The target is a STAS domain-containing protein from Marinagarivorans, possibly a single domain of it.

Target sequence: MSQSVELELPENLTVAHVQALHEQLETLVDDKKNDSIIAHAKDVRRVDTAGLQLLLVAKEAAKERQISWVWDEPSDVLVGGARLLGMHTKLDIQ

Starting nanobody (VHH), numbered sequentially along the chain: QVQLQESGGGLVQAGGSLRLSCAASGRTSSITLMAWFRQTPGKEREFVAAIDLRDDGELYADSVKGRLTISRGNAKNTVSLQMNVLKPDDTAVYYCAALVFRRGRYDLYWGQGTQVTVSS

Co-folded model of the target and the binder:
Amino acid sequence: MSQSVELELPENLTVAHVQALHEQLETLVDDKKNDSIIAHAKDVRRVDTAGLQLLLVAKEAAKERQISWVWDEPSDVLVGGARLLGMHTKLDIQ
Amino acid sequence: QVQLQESGGGLVQAGGSLRLSCAASGRTSSITLMAWFRQTPGKEREFVAAIDLRDDGELYADSVKGRLTISRGNAKNTVSLQMNVLKPDDTAVYYCAALVFRRGRYDLYWGQGTQVTVSS
Repeated sequence: MSQSVELELPENLTVAHVQALHEQLETLVDDKKNDSIIAHAKDVRRVDTAGLQLLLVAKEAAKERQISWVWDEPSDVLVGGARLLGMHTKLDIQ
Repeated sequence: QVQLQESGGGLVQAGGSLRLSCAASGRTSSITLMAWFRQTPGKEREFVAAIDLRDDGELYADSVKGRLTISRGNAKNTVSLQMNVLKPDDTAVYYCAALVFRRGRYDLYWGQGTQVTVSS
């Protein structure tokens, strides 16, 4: 059975919050029943470069496992930040 | 077109503080983020911080978090970089940048830069 799981991204994607998010993402991408992750990103307001890099690593890990990654309402700072840092293509975030 | 003017650079002792400012003019309605970068001679420009002009979302380089703070200025389309506990390694030309989205395309505009020199 395949399933779609929802990931609620927090307001803070900073170093202080990265460890818990990293563990959550590992669980989602290692579950063979998951074939889709919906990343709800409208509330993201405070980000650092470690947070963006974690999202990139997680999305690439999902791609390797053929898990699709769908952005839902990504915040302007997330979209613009990815663009500013040259990560937007790999993140597939518009 | 977007023009950016930085101010507030100068010479400061290690441990001191400076506040940089950047004002955007021209076709500013399409600006999504304003940002600070810095550059030392012989190196590529390094990202420092960015802020979203609508909802104040913030993005920081890991290396400056807690010491450098980006914020809105008092005037429209103005941002500031508060720089605290400055170290000699913070010596650089600081550039303001504006990320513009228009006609399905992003463009990045740069100011002329302002020198920050931190002496021991």

All structures and changes in binding described here are computed predictions, not measurements.

## Step 1: Gly57Trp

Introduced into the binder, Gly57Trp gives a predicted affinity that is severely compromised. Gly57, in CDR2, only grazes the target's Arg45 and Val77, and with tryptophan there the complex cannot be modelled reliably. The indole ring probably needs more room than this spot offers. The starting design remains the incumbent, the best so far.

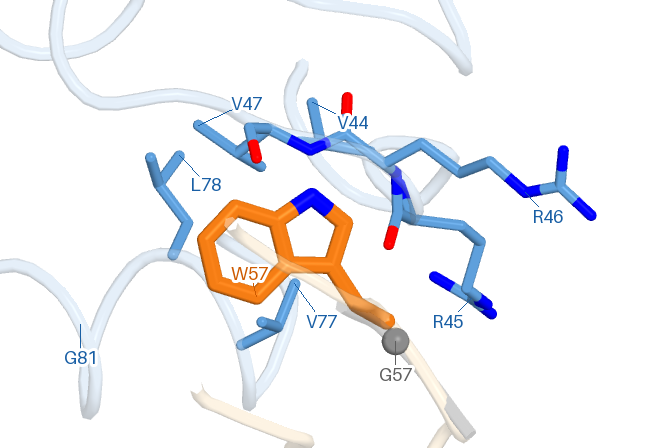
Gly57Trp overlaid on the earlier pose near Arg45 and Val77, with the old side chain gray, the new one orange and target residues blue. Here and below, any dashes link polar atoms that lie close in one sampled model; the discussion ignores those that don't recur across predictions.

## Step 2: Leu33Val

Leu33Val likely disfavors complex formation strongly. Leu33, in CDR1, rests on the target's helical Gly80, while the valine variant finds no dependable binding mode. Glycine leaves a hollow on a helix surface, and valine may be too short to fill it. Leu33 stays.

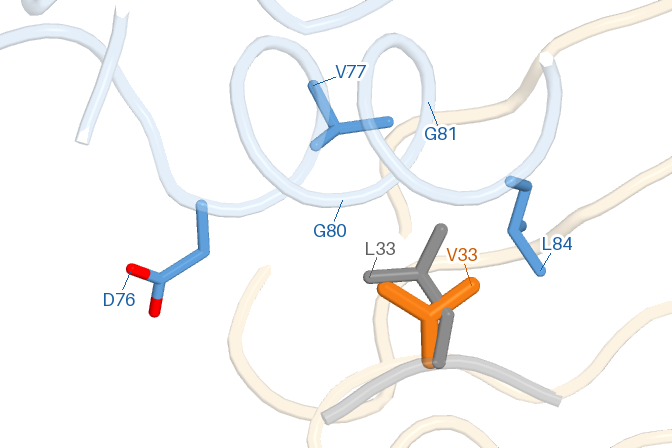
Leu33Val beside the target's Val77, Gly80 and Gly81.

## Step 3: Glu58Trp

It seems that Glu58Trp, when placed in the incumbent, is favorable to predicted binding. Glu58, in CDR2, forms backbone-to-backbone hydrogen bonds with the target's Arg45 and Val47. Tryptophan keeps them and also lies against the target's Thr14 and Arg46, an added surface that plausibly explains the gain.

Elsewhere, the binder's Leu33 reaches Val77, its Leu59 trades Asp48 for Leu85, and its Phe47 leaves Thr49. This variant becomes the incumbent.

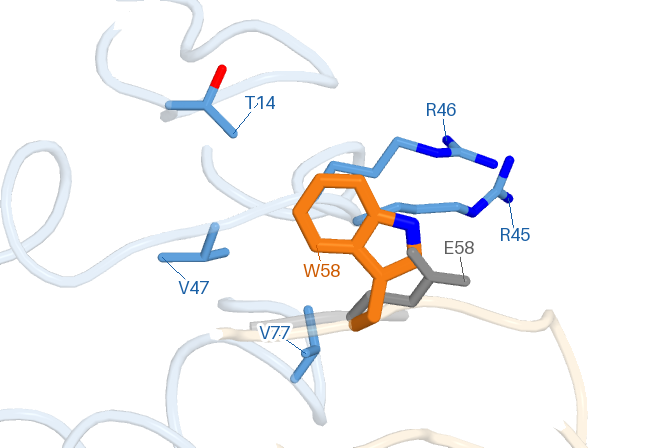
Glu58Trp with the target's Thr14, Arg45, Arg46 and Val47.

## Step 4: Tyr106Val

Carrying Tyr106Val, the binder is expected to attach less firmly. Tyr106, in CDR3, covers the target's Val79 and Arg83, whereas valine reaches only Arg83. The binder's Thr32, Leu33 and Phe101 settle against Asp76, but its Leu59 loses Leu85 and its Leu108 loses Leu84. Giving up this hydrophobic packing probably outweighs the new contacts, and the edit is dropped.

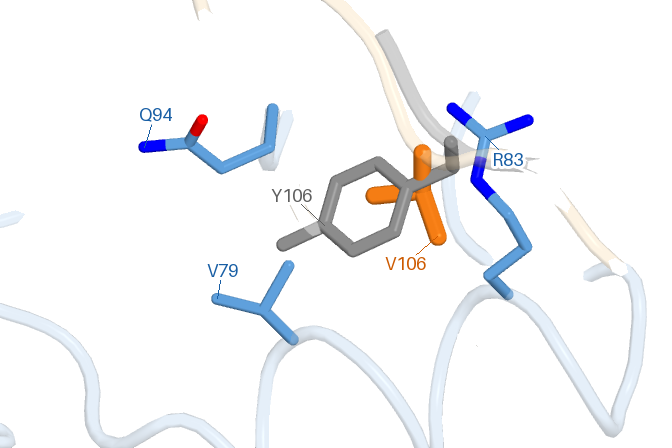
Tyr106Val next to the target's Val79 and Arg83.

## Step 5: Leu33Ile

With Leu33Ile, modelled binding deteriorates versus the incumbent. Leucine sits against the target's Val77 and Gly80, while isoleucine merely brushes them, along with Asp76 and Leu84. The binder's Phe47 also loses Leu84, its Leu59 loses Leu85, and its Lys65 loses a salt bridge to Asp48. Like valine, isoleucine branches close to the backbone, a shape that seems to fit poorly here. Leu33 is kept.

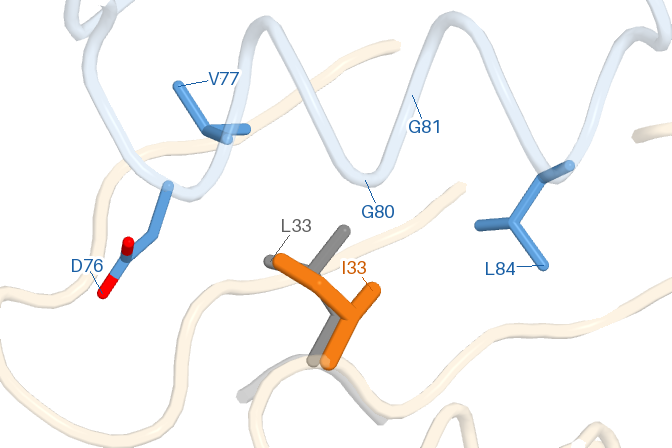
Leu33Ile facing the target's Asp76, Val77, Gly80 and Leu84.

## Step 6: Gly57Lys

If Gly57Lys is made, binding to the target is predicted to be much poorer. Glycine's slight contact with the target's Arg45 and Val77 gives way to a complex with no trustworthy arrangement. As with tryptophan, crowding is a likely cause, and lysine also brings a positive charge toward Arg45. The incumbent stands.

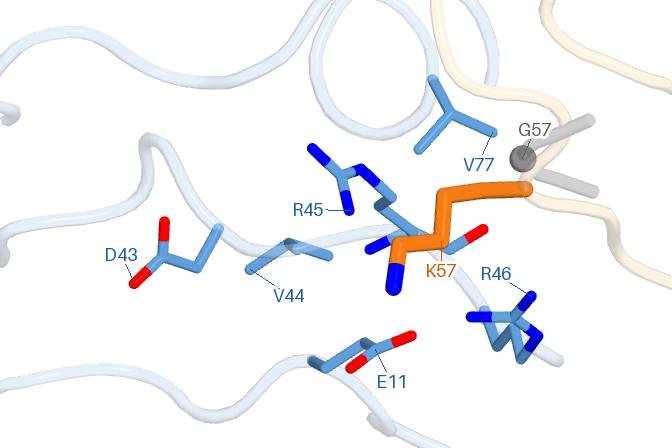
Gly57Lys overlaid on the earlier pose near the target's Arg45, Arg46 and Val77.

## Step 7: Leu59Ser

Leu59Ser gives a computed affinity that is greatly reduced. Leu59, in CDR2, nestles among the target's Val47, Leu52, Gly81 and Leu85, a hydrophobic patch where a strand meets helices. With serine, the binder cannot be placed with confidence. A small polar side chain presumably leaves this patch unfilled, and the edit is discarded.

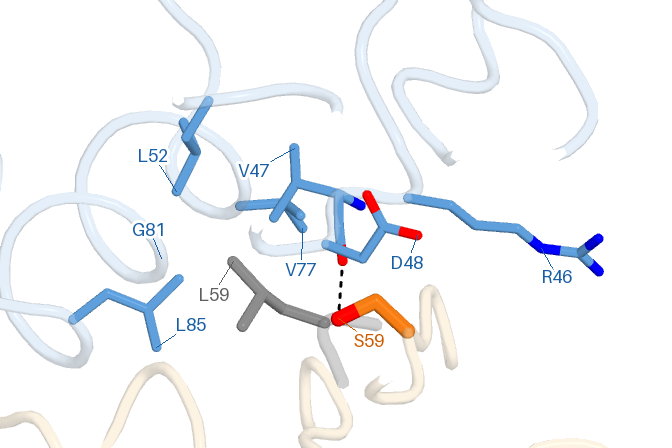
Leu59Ser amid the target's Val47, Leu52, Gly81 and Leu85.

## Step 8: Asp55Leu + Leu99Phe

Asp55Leu + Leu99Phe likely disfavors complex formation by a wide margin. In the incumbent, Asp55 of CDR2 forms a salt bridge with the target's Arg45, and Leu99 of CDR3 lies on Gly80 and Leu84. The variant yields no reliable model of the complex. The lost charge, the bulkier ring or both could be responsible, and neither edit is kept.

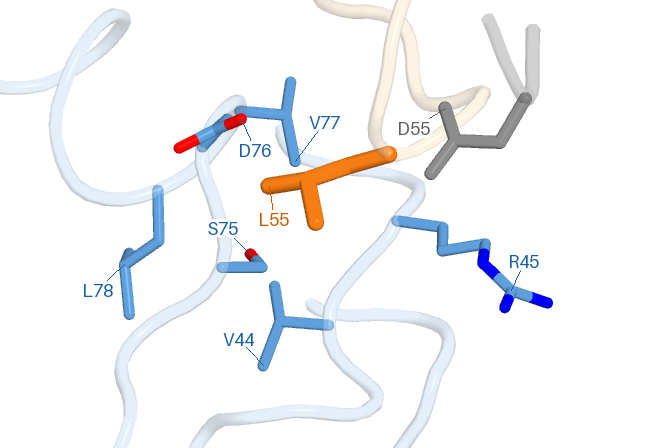
Asp55Leu overlaid on the earlier pose near the target's Arg45, Asp76 and Val77.

## Step 9: Leu99Thr

Placed in the incumbent, Leu99Thr seems highly unfavorable to predicted binding. Threonine still touches the target's Leu84 but loses Gly80. The binder's Thr32 gains Asp76 and its Ala35 gains Leu84, while its Leu59 and Leu108 lose Leu85 and Leu84, respectively. The shorter, more polar side chain appears to unsettle packing along the target helix. Leu99 stays.

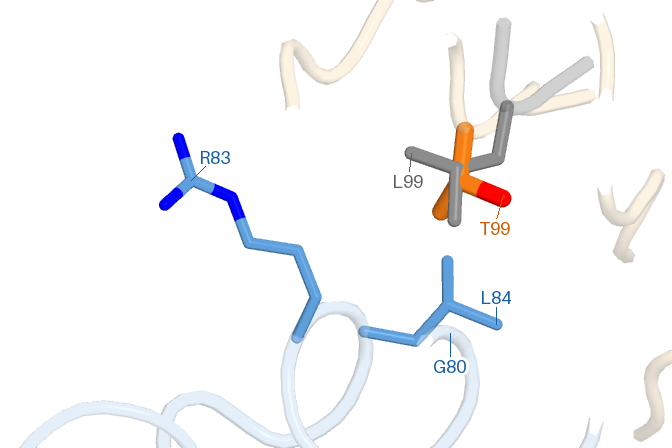
Leu99Thr against the target's Gly80, Arg83 and Leu84.

## Step 10: Tyr106Phe

Carrying Tyr106Phe, the binder is predicted to hold the target less firmly. Phenylalanine covers the target's Val79 and Arg83 just as tyrosine does, so the contacts do not explain the decline. Since valine also fares worse, the tyrosine hydroxyl may contribute something. Tyr106 is retained.

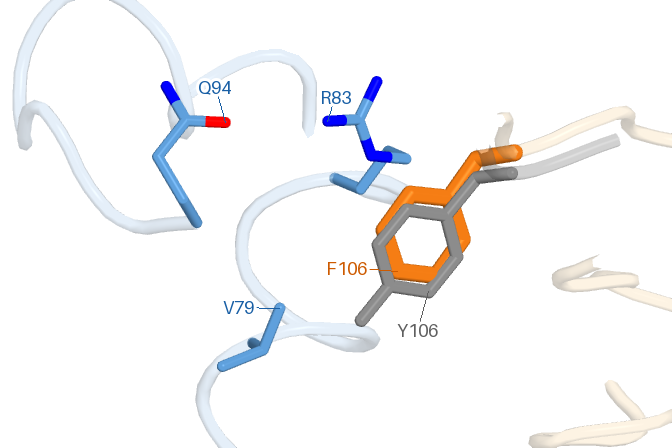
Tyr106Phe next to the target's Val79 and Arg83.

## Step 11: Leu99Ile

With Leu99Ile, computed binding deteriorates sharply. Isoleucine keeps leucine's contacts with the target's Gly80 and Leu84, and the binder's Leu33 and Ala35 gain Asp76 and Leu84, respectively. Yet, as with threonine, its Leu59 comes off Leu85 and its Leu108 off Leu84. Both replacements branch at the beta carbon, which suggests that hydrophobicity is not enough and shape matters too. The incumbent is unchanged.

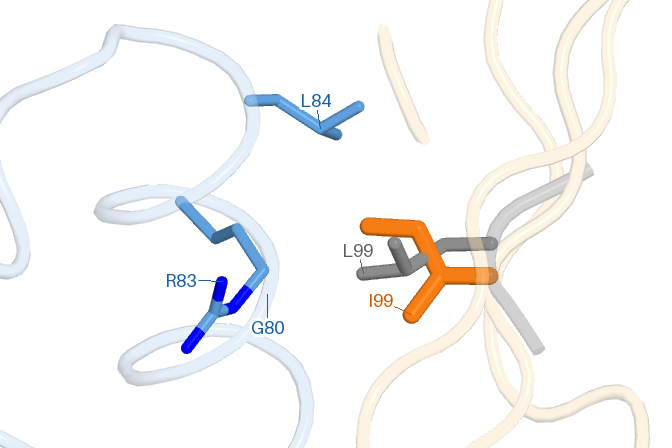
Leu99Ile against the target's Gly80, Arg83 and Leu84.

## Step 12: Leu33Phe + Leu99Ser

If Leu33Phe + Leu99Ser is made, binding is likely to be far poorer. The binder's two leucines share the target's Gly80, with Leu33 also on Val77 and Leu99 on Leu84. Enlarging one and shrinking the other leaves no convincing binding mode. Their effects cannot be separated, though the result fits the sensitivity already seen at both positions. Both leucines remain.

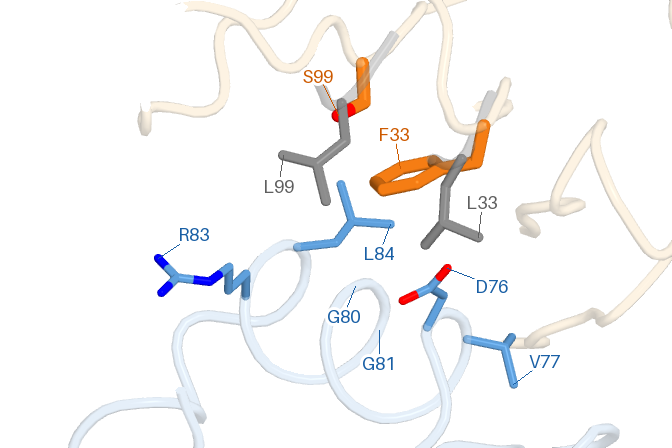
Leu33Phe + Leu99Ser along the target's Val77, Gly80 and Leu84.

## Step 13: Leu33Phe + Arg54Phe

Introduced together, Leu33Phe + Arg54Phe give a predicted affinity that is badly compromised. Phe33 keeps the target's Val77 and Gly80 and adds Asp76. Arg54, in CDR2, forms a salt bridge with Asp76, whereas Phe54 makes no lasting contact. The target's Leu84 gains the binder's Ala35 but loses its Phe47 and Leu108. Either the missing charge pair or the shifted packing could account for the drop, and the pair is set aside.

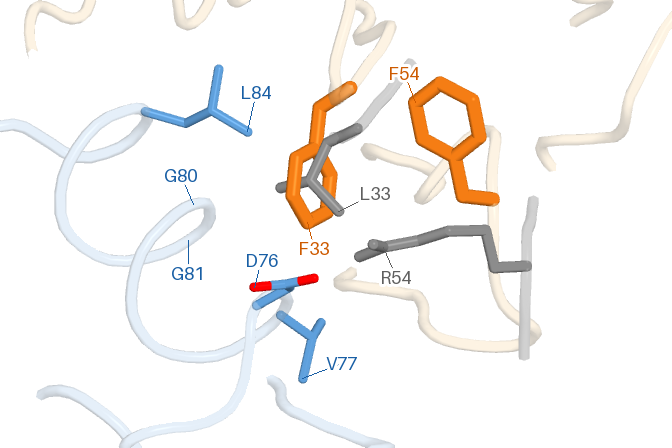
Leu33Phe + Arg54Phe near the target's Asp76, Val77 and Gly80.

## Step 14: Leu59Phe

Leu59Phe likely favors complex formation. Phenylalanine retains leucine's contacts with the target's Val47, Leu52, Gly81 and Leu85 and extends to Asp48. Taken with the serine result, this suggests a patch that rewards fuller hydrophobic coverage and has room for a ring. The variant, carrying Trp58 and Phe59, becomes the incumbent.

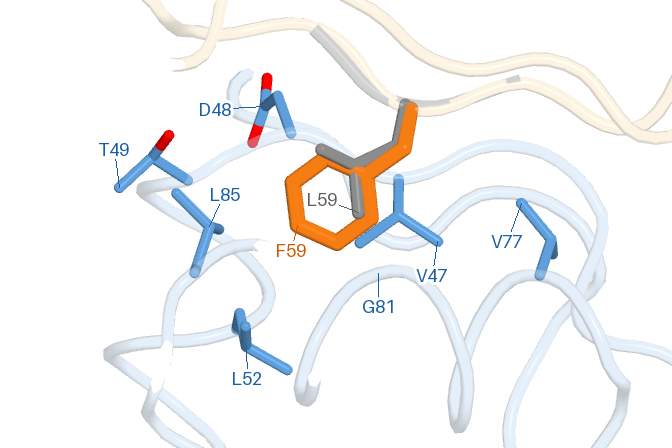
Leu59Phe amid the target's Val47, Asp48, Leu52, Gly81 and Leu85.

## Step 15: Asp55Asn + Gly57Ala

It seems that Asp55Asn + Gly57Ala, when placed in the incumbent, is favorable to modelled binding. Asp55 by now only skims the target's Arg45, and asparagine does the same. Ala57 packs against Arg45 and Val77, which glycine hardly reaches. A methyl group may fill a gap too tight for tryptophan or lysine, but neither edit is tested alone, so the credit cannot be divided. Both are carried forward.

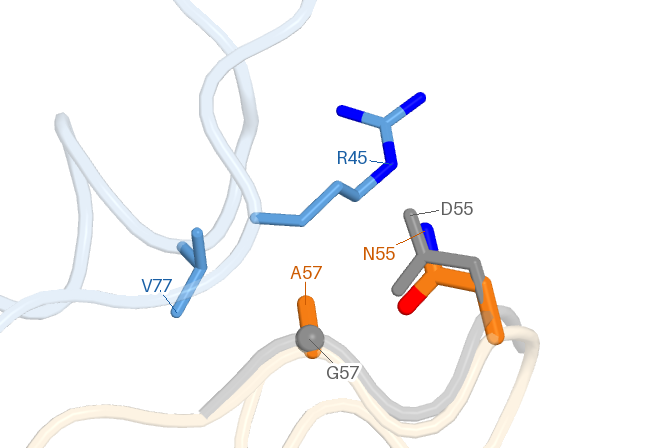
Asp55Asn + Gly57Ala beside the target's Arg45 and Val77.

## Step 16: Arg54Lys

Carrying Arg54Lys, the binder is expected to attach less firmly. Lysine preserves the positive charge, but it loses the salt bridge to the target's Asp76 and, like phenylalanine, finds no stable contact. Arginine's longer reach and forked guanidinium group probably suit that carboxylate better. Arg54 stays.

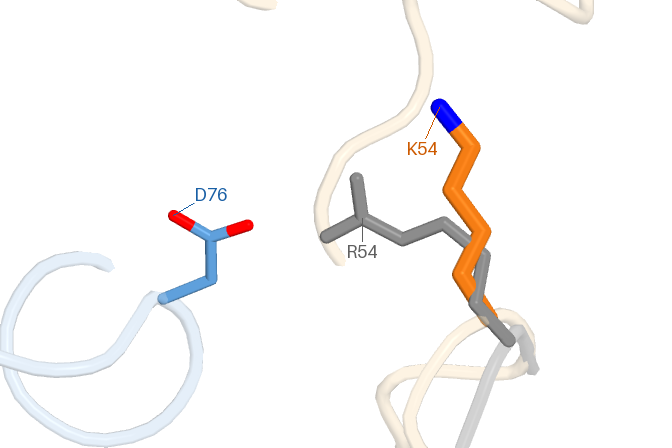
Arg54Lys with the target's Asp76.

## What the predictions favor

The best design overall carries Asp55Asn + Gly57Ala + Glu58Trp + Leu59Phe, all in CDR2. It is predicted to bind far better than the starting design, and its interface is modelled with confidence.

Final sequence: QVQLQESGGGLVQAGGSLRLSCAASGRTSSITLMAWFRQTPGKEREFVAAIDLRNDAWFYADSVKGRLTISRGNAKNTVSLQMNVLKPDDTAVYYCAALVFRRGRYDLYWGQGTQVTVSS

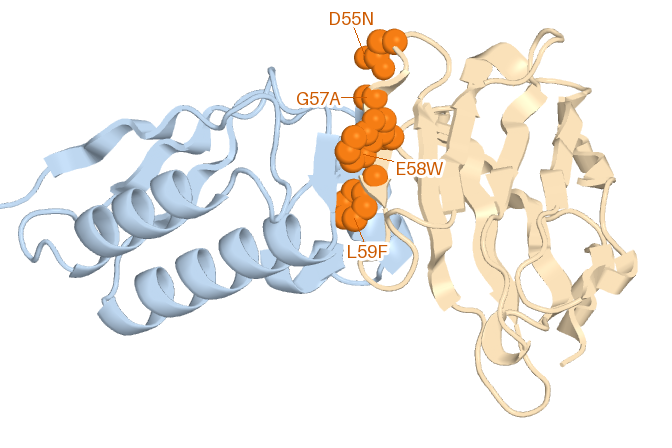
The whole final complex, with the target pale blue, the binder pale orange and side chains that differ from the start as orange spheres.

Along the target's strand, the predictions favor backbone pairing reinforced by aromatic side chains. The binder's Trp58 hydrogen-bonds to the Arg45 and Val47 backbone while covering Thr14 and Arg46, and its Phe59 fills the patch around Val47, Leu52 and Leu85. Binder position 57 suits a small residue such as alanine, seen here alongside Asn55.

Against the target helix from Asp76 to Leu85, they favor keeping the binder's leucines at 33 and 99 over Gly80, tyrosine at 106 on Arg83, and arginine at 54 for Asp76.

Other binder residues contribute but are never varied. Phe37, Phe47 and Leu108 surround the target's Leu84, Tyr60 and Asp62 hydrogen-bond along the stretch from Val47 to Ala50, and Lys65 pairs with Asp48. The binder's Asp52 and Asp62 sit near like charges, Asp76 and Asp48, at an untested cost.

The predictions argue against long or bulky side chains at binder position 57, a small polar one at 59, and beta-branched ones at 33 or 99. Even conservative swaps, lysine at 54 or phenylalanine at 106, are expected to weaken binding.